Review of a nanobody against bacterial cobalamin adenosyltransferase

A tryptophan, the only aromatic residue of the site, sits in a loop at one edge of this surface of bacterial cobalamin adenosyltransferase. The rest of the site consists of two helical stretches and nearby loops. Every structure and binding outcome here is a computational prediction, and none comes from an assay.

Target sequence: MGGGGVLRVANLTQECSMVRLEDARPLIAAAEKKAQELGQPMNIAVADEGGNLVAHVRMDGAWLGSIDISIKKAFTSRAFDITTQELAKNAQPGGQFYGIHASNDGRVMIFAGGIPLKKNGKVVGAVGVSEGSGDQNHADATAGASAF

Starting nanobody (VHH): EVQLVESGGGLVQPGGSLRLSCAASGFEFSLYTMSWVRQAPGKGLEWVATIYSGGDRTYYVDSVKGRFTISRDNAKKSLYLQMNSLRAEDTAVYYCARRGGGSFYPGGTGTYSHRGQGTLVTVSS

Here is the predicted structure of the unmutated complex.
């Protein structure tokens, strides 16, 4: 009647696909290193599969207002499984998604710096970066995502 | 190879103006924070001005505020320093520099990942 022990081993691979704090730390470190290279202090946020914040850092000199924006970029990128740069293309006046930024209690960010985190072809979280130009934010988020 | 080439230096009388240029190549210029730094004869390196990648944020050492204007043209991969109301104390070799992160001290060579050969500005009667 003791047939339960083997089944517990089988669940380890599924649990390892979640974005946990220990996954976020090296991601954030890579994004910080890229931001230092660019000479641009950043706000960097990591969200899990549910779009919930796992970790955030504000580099010294980064704006207070970009804290919230970086977190919302991570949420946005996970909520729609695309980069915020790509979402923005169709969120302008006349575009199919115009007005999307008013949804989700105003948490949808329609400008660059949010990137989904993928594992085995599946979106499992996101990174959000804010402070610099759109290109800088995207490059920084890419450096972070590449370390995942 | 990262290359930064300064130009526009010369001899000018006090109260005069000069415009320095810096041509950048070998890297994606539009992604990088850029600075002007200078070295007066017999002195260490002094930070002059910084401009962020979008051109929207600029910072100056107090001694040049209101007289100098840093600007950039990302399409032309060029950095500029407009220097007005020049003084004898502005005499220096001026360097275009790519500002590295983690540096908060003007004049430290470890604060700038790359700089050019410099252009001499002499302010003299």
């Amino acid at each position: 009647m003791g047939g339960g022990g083997v089944l517990r081993v089988a669940n380890l691979t599924q649990e390892c696909s979640m974005v946990r704090l220990e996954d976020a730390r090296p991601l954030i470190a890579a994004a910080e290193k890229k931001a230092q290279e660019l000479g641009q202090p950043m706000n960097i946020a990591v969200a899990d599969e549910g779009g919930n914040l796992v970790a955030h850092v504000r580099m010294d000199g980064a704006w207070l207002g970009s804290i919230d924006i970086s977190i919302k970029k991570a949420f946005t990128s996970r909520a729609f499984d695309i980069t915020t740069q790509e979402l923005a293309k169709n969120a302008q006046p006349g575009g199919q998604f115009y007005g999307i930024h008013a949804s989700n209690d105003g948490r949808v960010m329609i400008f660059a710096g949010g990137i989904p985190l993928k594992k085995n072809g599946k979106v499992v979280g996101a990174v959000g970066v804010s402070e610099g130009s759109g290109d800088q934010n995207h490059a920084d988020a890419t450096a972070g995502a590449s370390a995942f | 190879e990262v290359q930064l080439v300064e130009s526009g230096g010369g001899l000018v009388q006090p109260g005069g103006s000069l415009r320095l240029s810096c041509a950048a190549s070998g890297f994606e210029f539009s992604l990088y924070t850029m600075s002007w730094v200078r070295q007066a004869p017999g002195k260490g390196l002094e930070w002059v001005a910084t401009i962020y990648s979008g051109g929207d944020r600029t910072y100056y050492v107090d001694s040049v505020k209101g007289r100098f204007t840093i600007s950039r043209d990302n399409a032309k991969k060029s950095l500029y320093l407009q220097m007005n109301s020049l003084r004898a104390e502005d005499t220096a070799v001026y360097y275009c520099a790519r500002r590295g992160g983690g540096s908060f001290y003007p004049g430290g060579t470890g604060t700038y990942s790359h700089r050019g050969q410099g252009t001499l500005v002499t302010v003299s009667s």

Numbering runs sequentially along each chain, not by an antibody scheme. In the nanobody's CDR1, Leu31 lies against target Asp135 and Gln136, Tyr32 against Glu37 and Leu38, and Thr33 along the backbone of Leu38 and Gly39. In CDR2, Tyr52 rests on target Gln40, Ser53 hydrogen-bonds to Ser133 and Gln136, and Arg57 reaches Glu131 and the tryptophan, Trp63. In CDR3, Gly101 shares a main-chain hydrogen bond with target Gln36. All mutations are in the nanobody, and each design is made from and compared with the incumbent, the best design so far.

1. R99E reverses the charge of CDR3 Arg99, which only grazes target Glu37, Leu38 and Gly39. The prediction flags R99E as a possible no-op for affinity, and the starting design remains the incumbent. Glu99 makes no lasting contact, and the main-chain bond from binder Gly101 to target Gln36 is lost. Position 99 is probably too marginal to the interface for its charge to matter much.

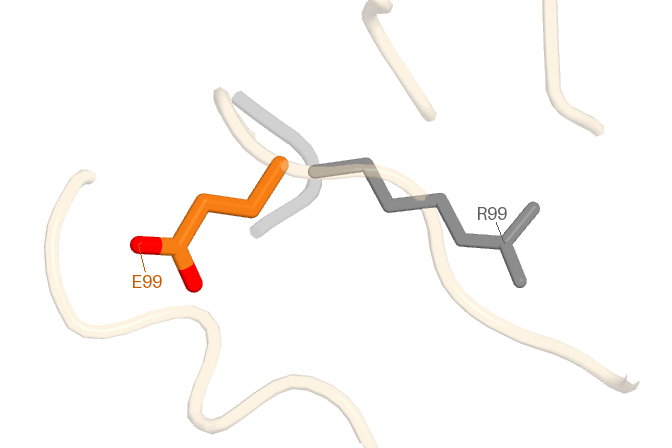
R99E, with the old side chain gray and the new one orange; target residues, blue in close-ups, are too distant to be drawn here. These views use one predicted model apiece and draw its polar contacts as dashes; some don't hold up in repeat predictions, and the text doesn't count them.

2. L31W+Y32D alters neighbors in CDR1. Leu31 packs against target Asp135 and Gln136, with a backbone hydrogen bond to the latter, while Tyr32 covers Glu37 and Leu38 and hydrogen-bonds to Glu37. If these mutations are made, binding is predicted to be far poorer, so both are dropped. The model finds no reliable placement for the nanobody. Tryptophan may crowd the helix and aspartate may repel target Glu37, but this design cannot separate the two.

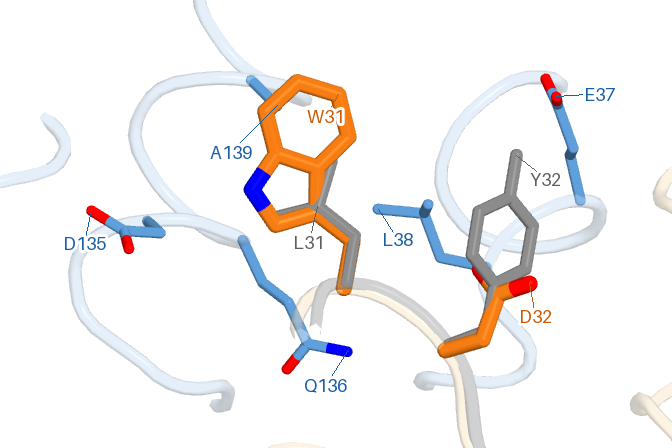
L31W+Y32D laid onto the incumbent's pose, with target Glu37, Leu38, Asp135, Gln136 and Ala139.

3. L31W alone replaces the leucine lying on target Asp135 and Gln136, leaving binder Tyr32 in place. Owing to L31W, the modelled complex weakens, and the incumbent stands. The binding geometry is again uncertain. An indole is plausibly too bulky to sit where leucine meets the helix, and the larger loss in design 2 suggests that Y32D adds a cost of its own.

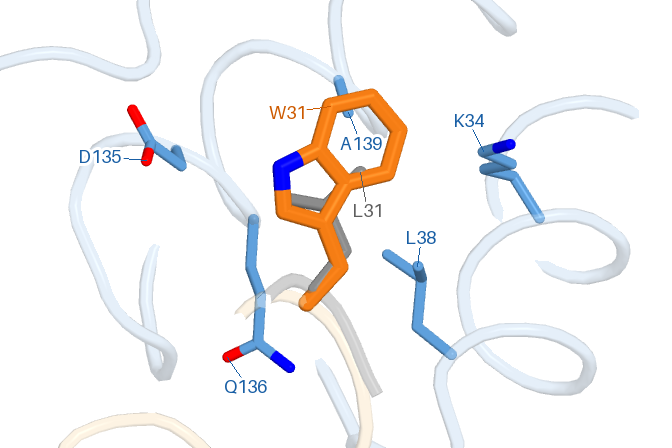
L31W beside target Lys34, Leu38, Asp135, Gln136 and Ala139.

4. G100R gives a long cationic side chain to CDR3 Gly100, which brushes target Gln36 and Gly39. Checked in silico, G100R looks like an upgrade, and this design becomes the incumbent. Arg100 makes only glancing contact with target Gln36 and Glu37. Attraction to the glutamate is a reasonable inference, as is a less flexible loop, though contacts this light establish neither.

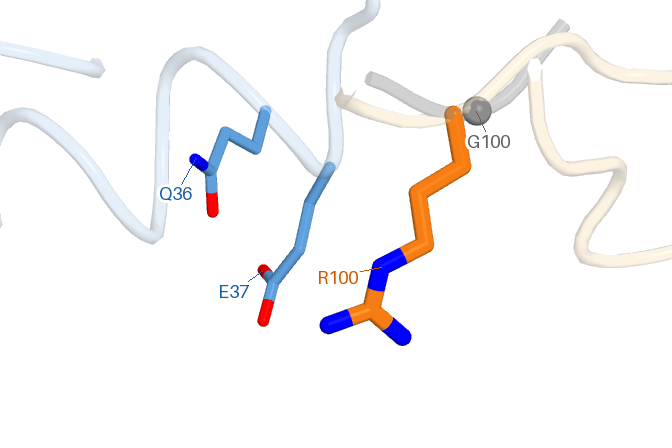
G100R near target Gln36 and Glu37.

5. S103N exchanges a hydroxyl for an amide at CDR3 Ser103, which has no persistent contact with the target. The change is computed to be neutral for binding and is not kept. Asn103 is equally unengaged, which probably explains the tolerance. Elsewhere, binder Arg57 picks up a hydrogen bond to the backbone of target Glu131, without evident benefit.

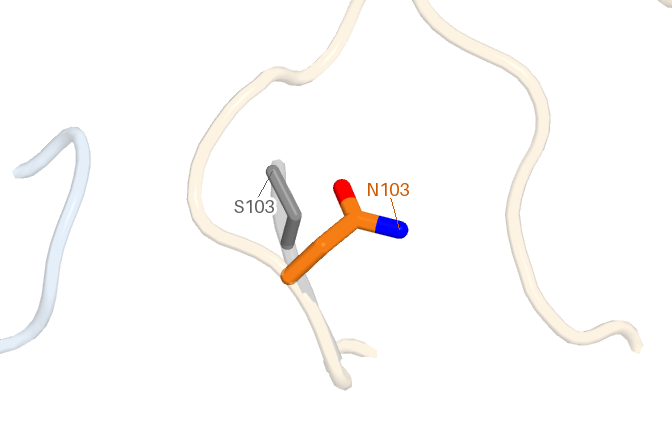
S103N, with no target residue near enough to be drawn.

6. F104L puts an aliphatic side chain in place of CDR3 Phe104, whose ring lies across target Gly39, Gln40 and Pro41. The flag on F104L is little or no change in predicted affinity, so phenylalanine stays. Leu104 retains only Pro41, while binder Ser53 gains a hydrogen bond to target Ser133 and binder Arg57 one to the Glu131 backbone. A smaller hydrophobe on the proline may suffice, or the added bonds may offset the lost packing.

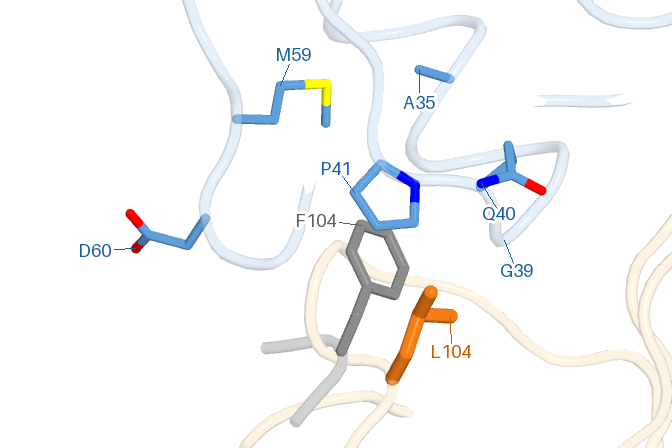
F104L among target Ala35, Gly39, Gln40, Pro41, Met59 and Asp60.

7. Y52T substitutes a short, branched residue for CDR2 Tyr52, which rests on target Gln40. With this mutation, binding is expected to be much poorer, and the incumbent is retained. No dependable pose emerges. Threonine probably lacks the reach and nonpolar surface needed to cover the glutamine as the ring does.

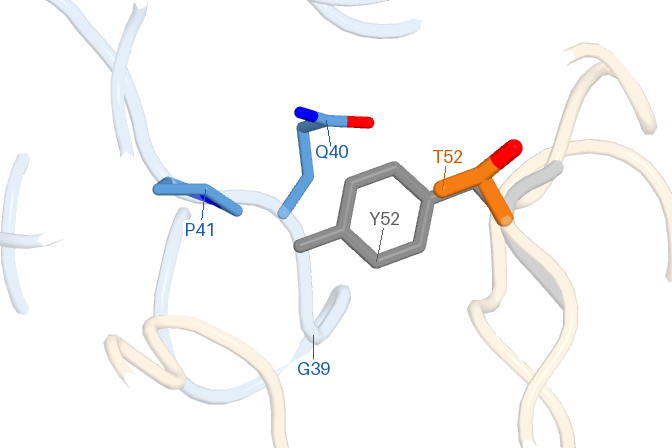
Y52T superimposed on the incumbent's pose, with target Gly39, Gln40 and Pro41.

8. Y32I removes the ring of CDR1 Tyr32, which in the incumbent spans target Glu37 and Leu38. Owing to Y32I, the complex is predicted to weaken, and tyrosine is kept. Ile32 reaches only Leu38. Binder Phe104 gains packing against target Gln36 and Met59, but binder Gly101 loses its main-chain bond to Gln36. A broad ring seems to cover this helix end better than a compact hydrophobe does.

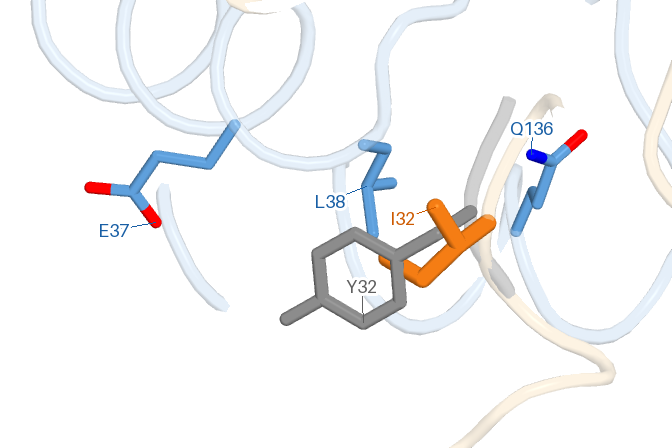
Y32I with target Glu37, Leu38 and Gln136.

9. E28D+R100G shortens CDR1 Glu28, which has no stable target partner, and reverts Arg100, which skims target Gln36 and Glu37. Checked in silico, the pair looks like a downgrade and is set aside. Asp28 remains unengaged and Gly100 just brushes Gln36, although binder Arg57 gains a bond to the target Glu131 backbone. Since design 4 isolates position 100, losing the arginine is the likelier cause.

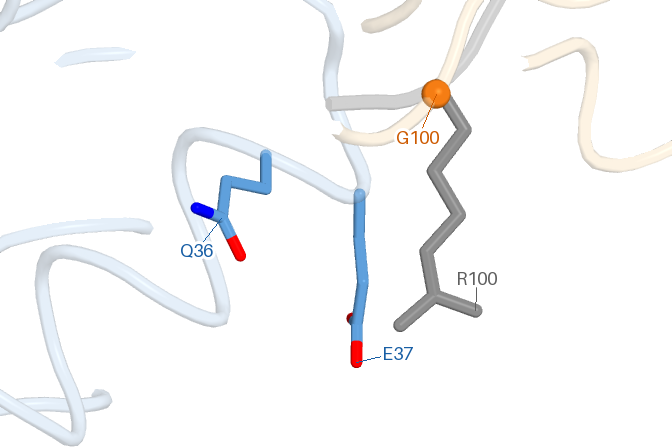
The R100G mutation near target Gln36 and Glu37.

10. Y105H places a smaller ring at CDR3 Tyr105, which holds no sustained contact with the target. The change is neutral for predicted binding, and the incumbent is unchanged. His105 finds no regular partner either, so the interface seems indifferent to which of these rings is present.

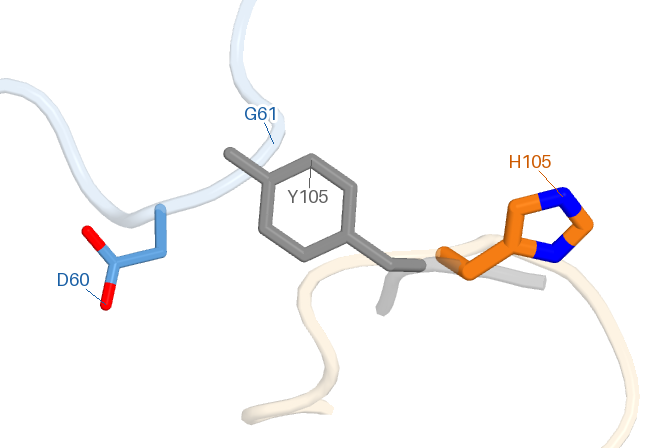
Y105H with target Asp60 and Gly61.

11. T33Y+R57I changes both CDR1 and CDR2. Thr33 pairs its main chain with that of target Leu38, hydrogen-bonds through its hydroxyl to the Leu38 and Gly39 backbone, and sits against Gly39. Arg57 lies on target Trp63 and forms a salt bridge with Glu131. The prediction flags a possible large affinity loss, and neither mutation is kept. The nanobody cannot be placed with confidence. Tyrosine may not fit so near the target backbone, and isoleucine cannot form a salt bridge, but the share of each is unknown.

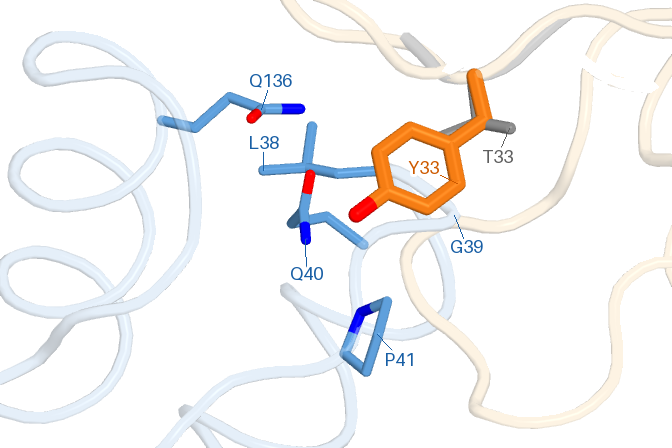
T33Y laid onto the incumbent's pose, with target Leu38, Gly39, Gln40, Pro41 and Gln136.

12. L31Y brings a phenol to the position where Leu31 meets target Asp135 and Gln136 and bonds to Gln136 through its backbone. If L31Y is made, modelled binding is far poorer, so leucine stays. There is no trustworthy pose to inspect. Taken with L31W, the result suggests that this spot accommodates a medium aliphatic side chain better than a large, rigid aromatic one.

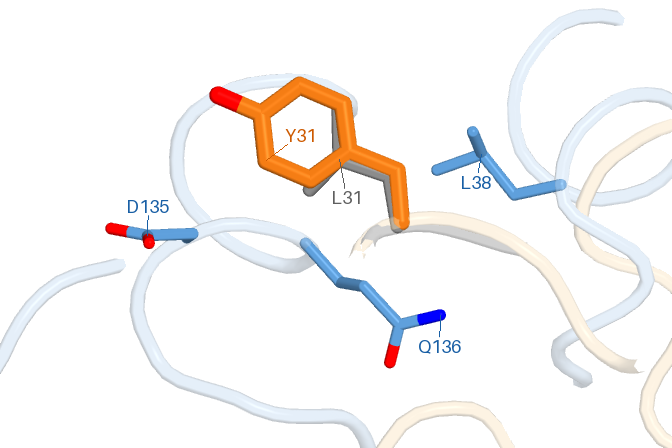
L31Y overlaid on the incumbent's pose, with target Leu38, Asp135 and Gln136.

13. Y52Q+S53T alters adjacent CDR2 residues: Tyr52 leans on target Gln40, and Ser53 hydrogen-bonds to target Gln136. Owing to the pair, the computed complex weakens sharply, and the incumbent holds. No well-defined binding mode remains. Glutamine may be too polar to stand in for the ring, or threonine's extra methyl may disturb the hydrogen bond; the design does not distinguish these.

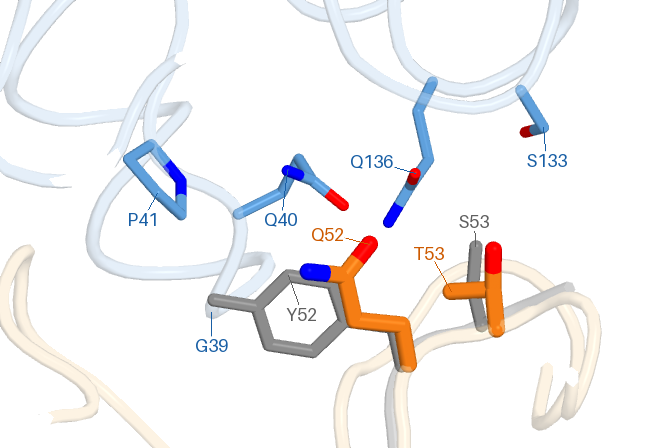
Y52Q+S53T with target Gly39, Gln40, Pro41, Ser133 and Gln136.

14. R57I+Y105F replaces the arginine that meets target Trp63 and Glu131 and removes the hydroxyl from the unengaged Tyr105. Checked in silico, this looks like a major downgrade, and it is not adopted. The model gives no convincing arrangement of the complex. Suspicion falls on R57I, which also appears in design 11, while position 105 tolerates histidine. Still, neither design tests R57I alone.

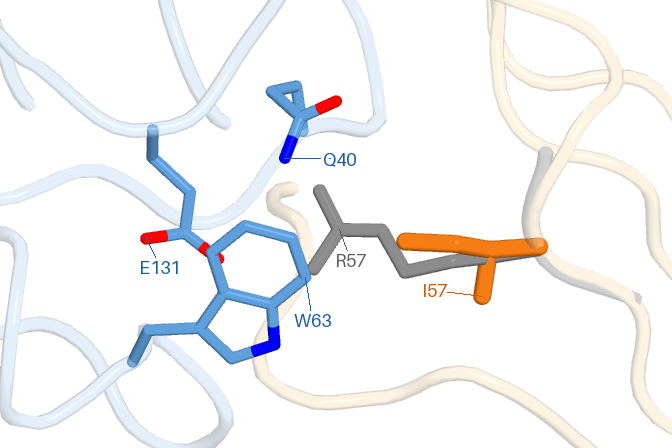
R57I laid onto the incumbent's pose, with target Gln40, Trp63 and Glu131.

15. T33Q+Y105G lengthens Thr33, which is hydrogen-bonded to the backbone of target Leu38 and Gly39, and strips the side chain from Tyr105, which has no firm contact. The change badly hurts predicted binding and is discarded. The pose is too uncertain to yield contacts. Glutamine probably cannot reproduce threonine's short-range hydroxyl bonds, although glycine could also loosen CDR3.

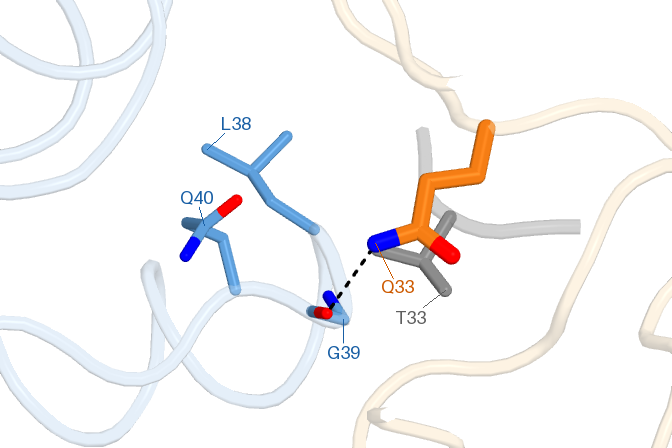
T33Q beside target Leu38, Gly39 and Gln40.

16. G101H adds an imidazole to CDR3 Gly101, whose contact is a main-chain hydrogen bond with target Gln36. The prediction flags G101H as a possible affinity gain, and it joins G100R in the incumbent. His101 keeps that bond, packs against target Gly39 and Pro41, and hydrogen-bonds to the backbone of Asp60, while binder Phe104 gives up Pro41. The ring appears to suit this spot by offering both a flat face for packing and a nitrogen for the exposed backbone.

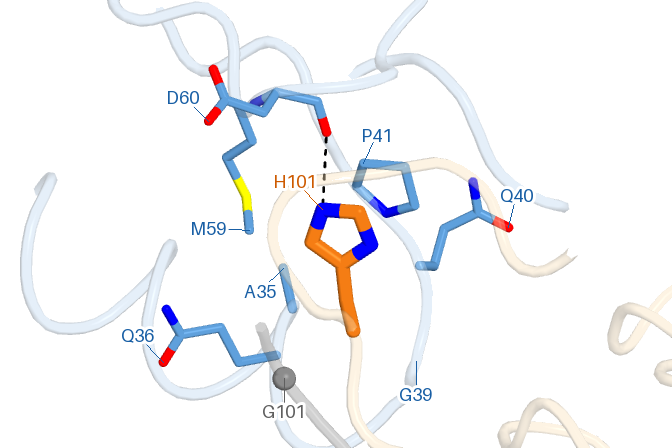
G101H among target Ala35, Gln36, Gly39, Gln40, Pro41, Met59 and Asp60.

17. Y52M+Y105R puts methionine in place of the Tyr52 ring on target Gln40, and arginine in place of Tyr105, which lacks a steady partner. If both are made, binding is predicted to be better, and this design becomes the incumbent. Met52 only grazes target Gly39 and Gln40, Arg105 has no lasting contact, and binder Arg57 loses its packing on target Trp63 and its salt bridge with Glu131. These contacts do not explain the gain, and neither mutation can be credited alone.

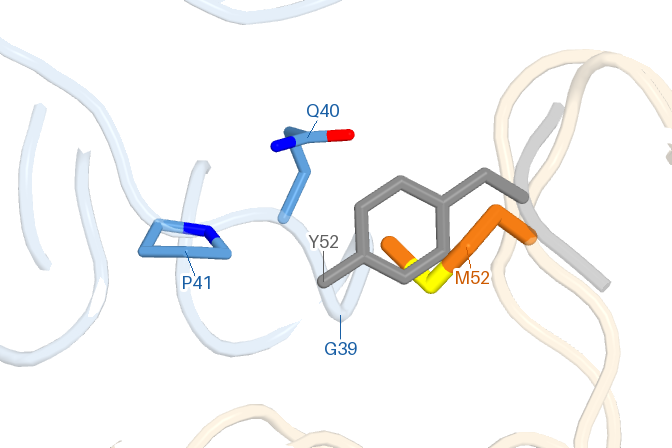
Y52M with target Gly39, Gln40 and Pro41.

The best design overall is design 17, which carries Y52M+G100R+G101H+Y105R. It is predicted to bind far better than the starting nanobody, with moderate confidence in the modelled interface.

Final sequence: EVQLVESGGGLVQPGGSLRLSCAASGFEFSLYTMSWVRQAPGKGLEWVATIMSGGDRTYYVDSVKGRFTISRDNAKKSLYLQMNSLRAEDTAVYYCARRRHGSFRPGGTGTYSHRGQGTLVTVSS

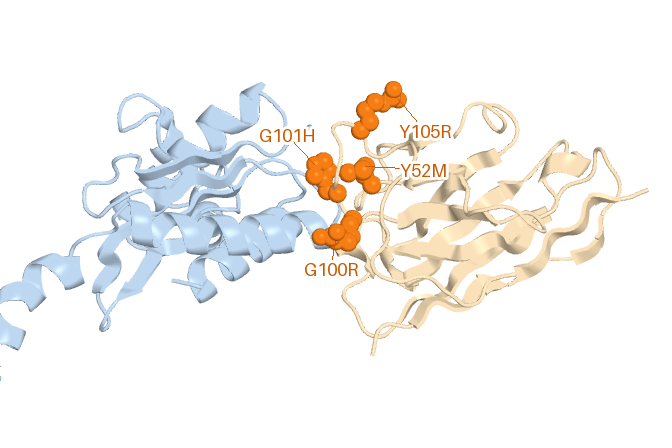
The whole final complex, with the target pale blue, the nanobody pale orange and the side chains that differ from the start as orange spheres.

The predictions favor a binder that grips the helix end and loop from target Gln36 to Pro41, largely through the target's backbone, while also holding Gln136. In CDR1, that means a medium aliphatic Leu31 against target Leu38, Asp135 and Gln136, an aromatic Tyr32 across Glu37 and Leu38, and a small hydroxyl-bearing Thr33 at the Leu38 and Gly39 backbone. Binder Ser53 adds a hydrogen bond to target Gln136. The case for Thr33 and Ser53 rests on their contacts and on paired mutations only.

In CDR3, the predictions favor arginine at 100, which in the final model forms a salt bridge with target Glu37, and histidine at 101, which links Gln36, Gly39, Pro41 and Asp60. Binder Phe104 ends up against target Asp60 and Gly61, although leucine is comparable there before His101 is introduced. The single mutations at binder positions 99, 103 and 105 make little computed difference.

The predictions disfavor large aromatics at binder position 31, isoleucine and probably aspartate at 32, threonine at 52, and a return to glycine at 100. Position 52 accepts tyrosine or, alongside Arg105, methionine, which hints at a need for length and nonpolar surface. Larger residues at 33 and isoleucine at 57 are also best avoided, though that evidence comes from pairs, and the final model does without Arg57's contacts to target Trp63 and Glu131.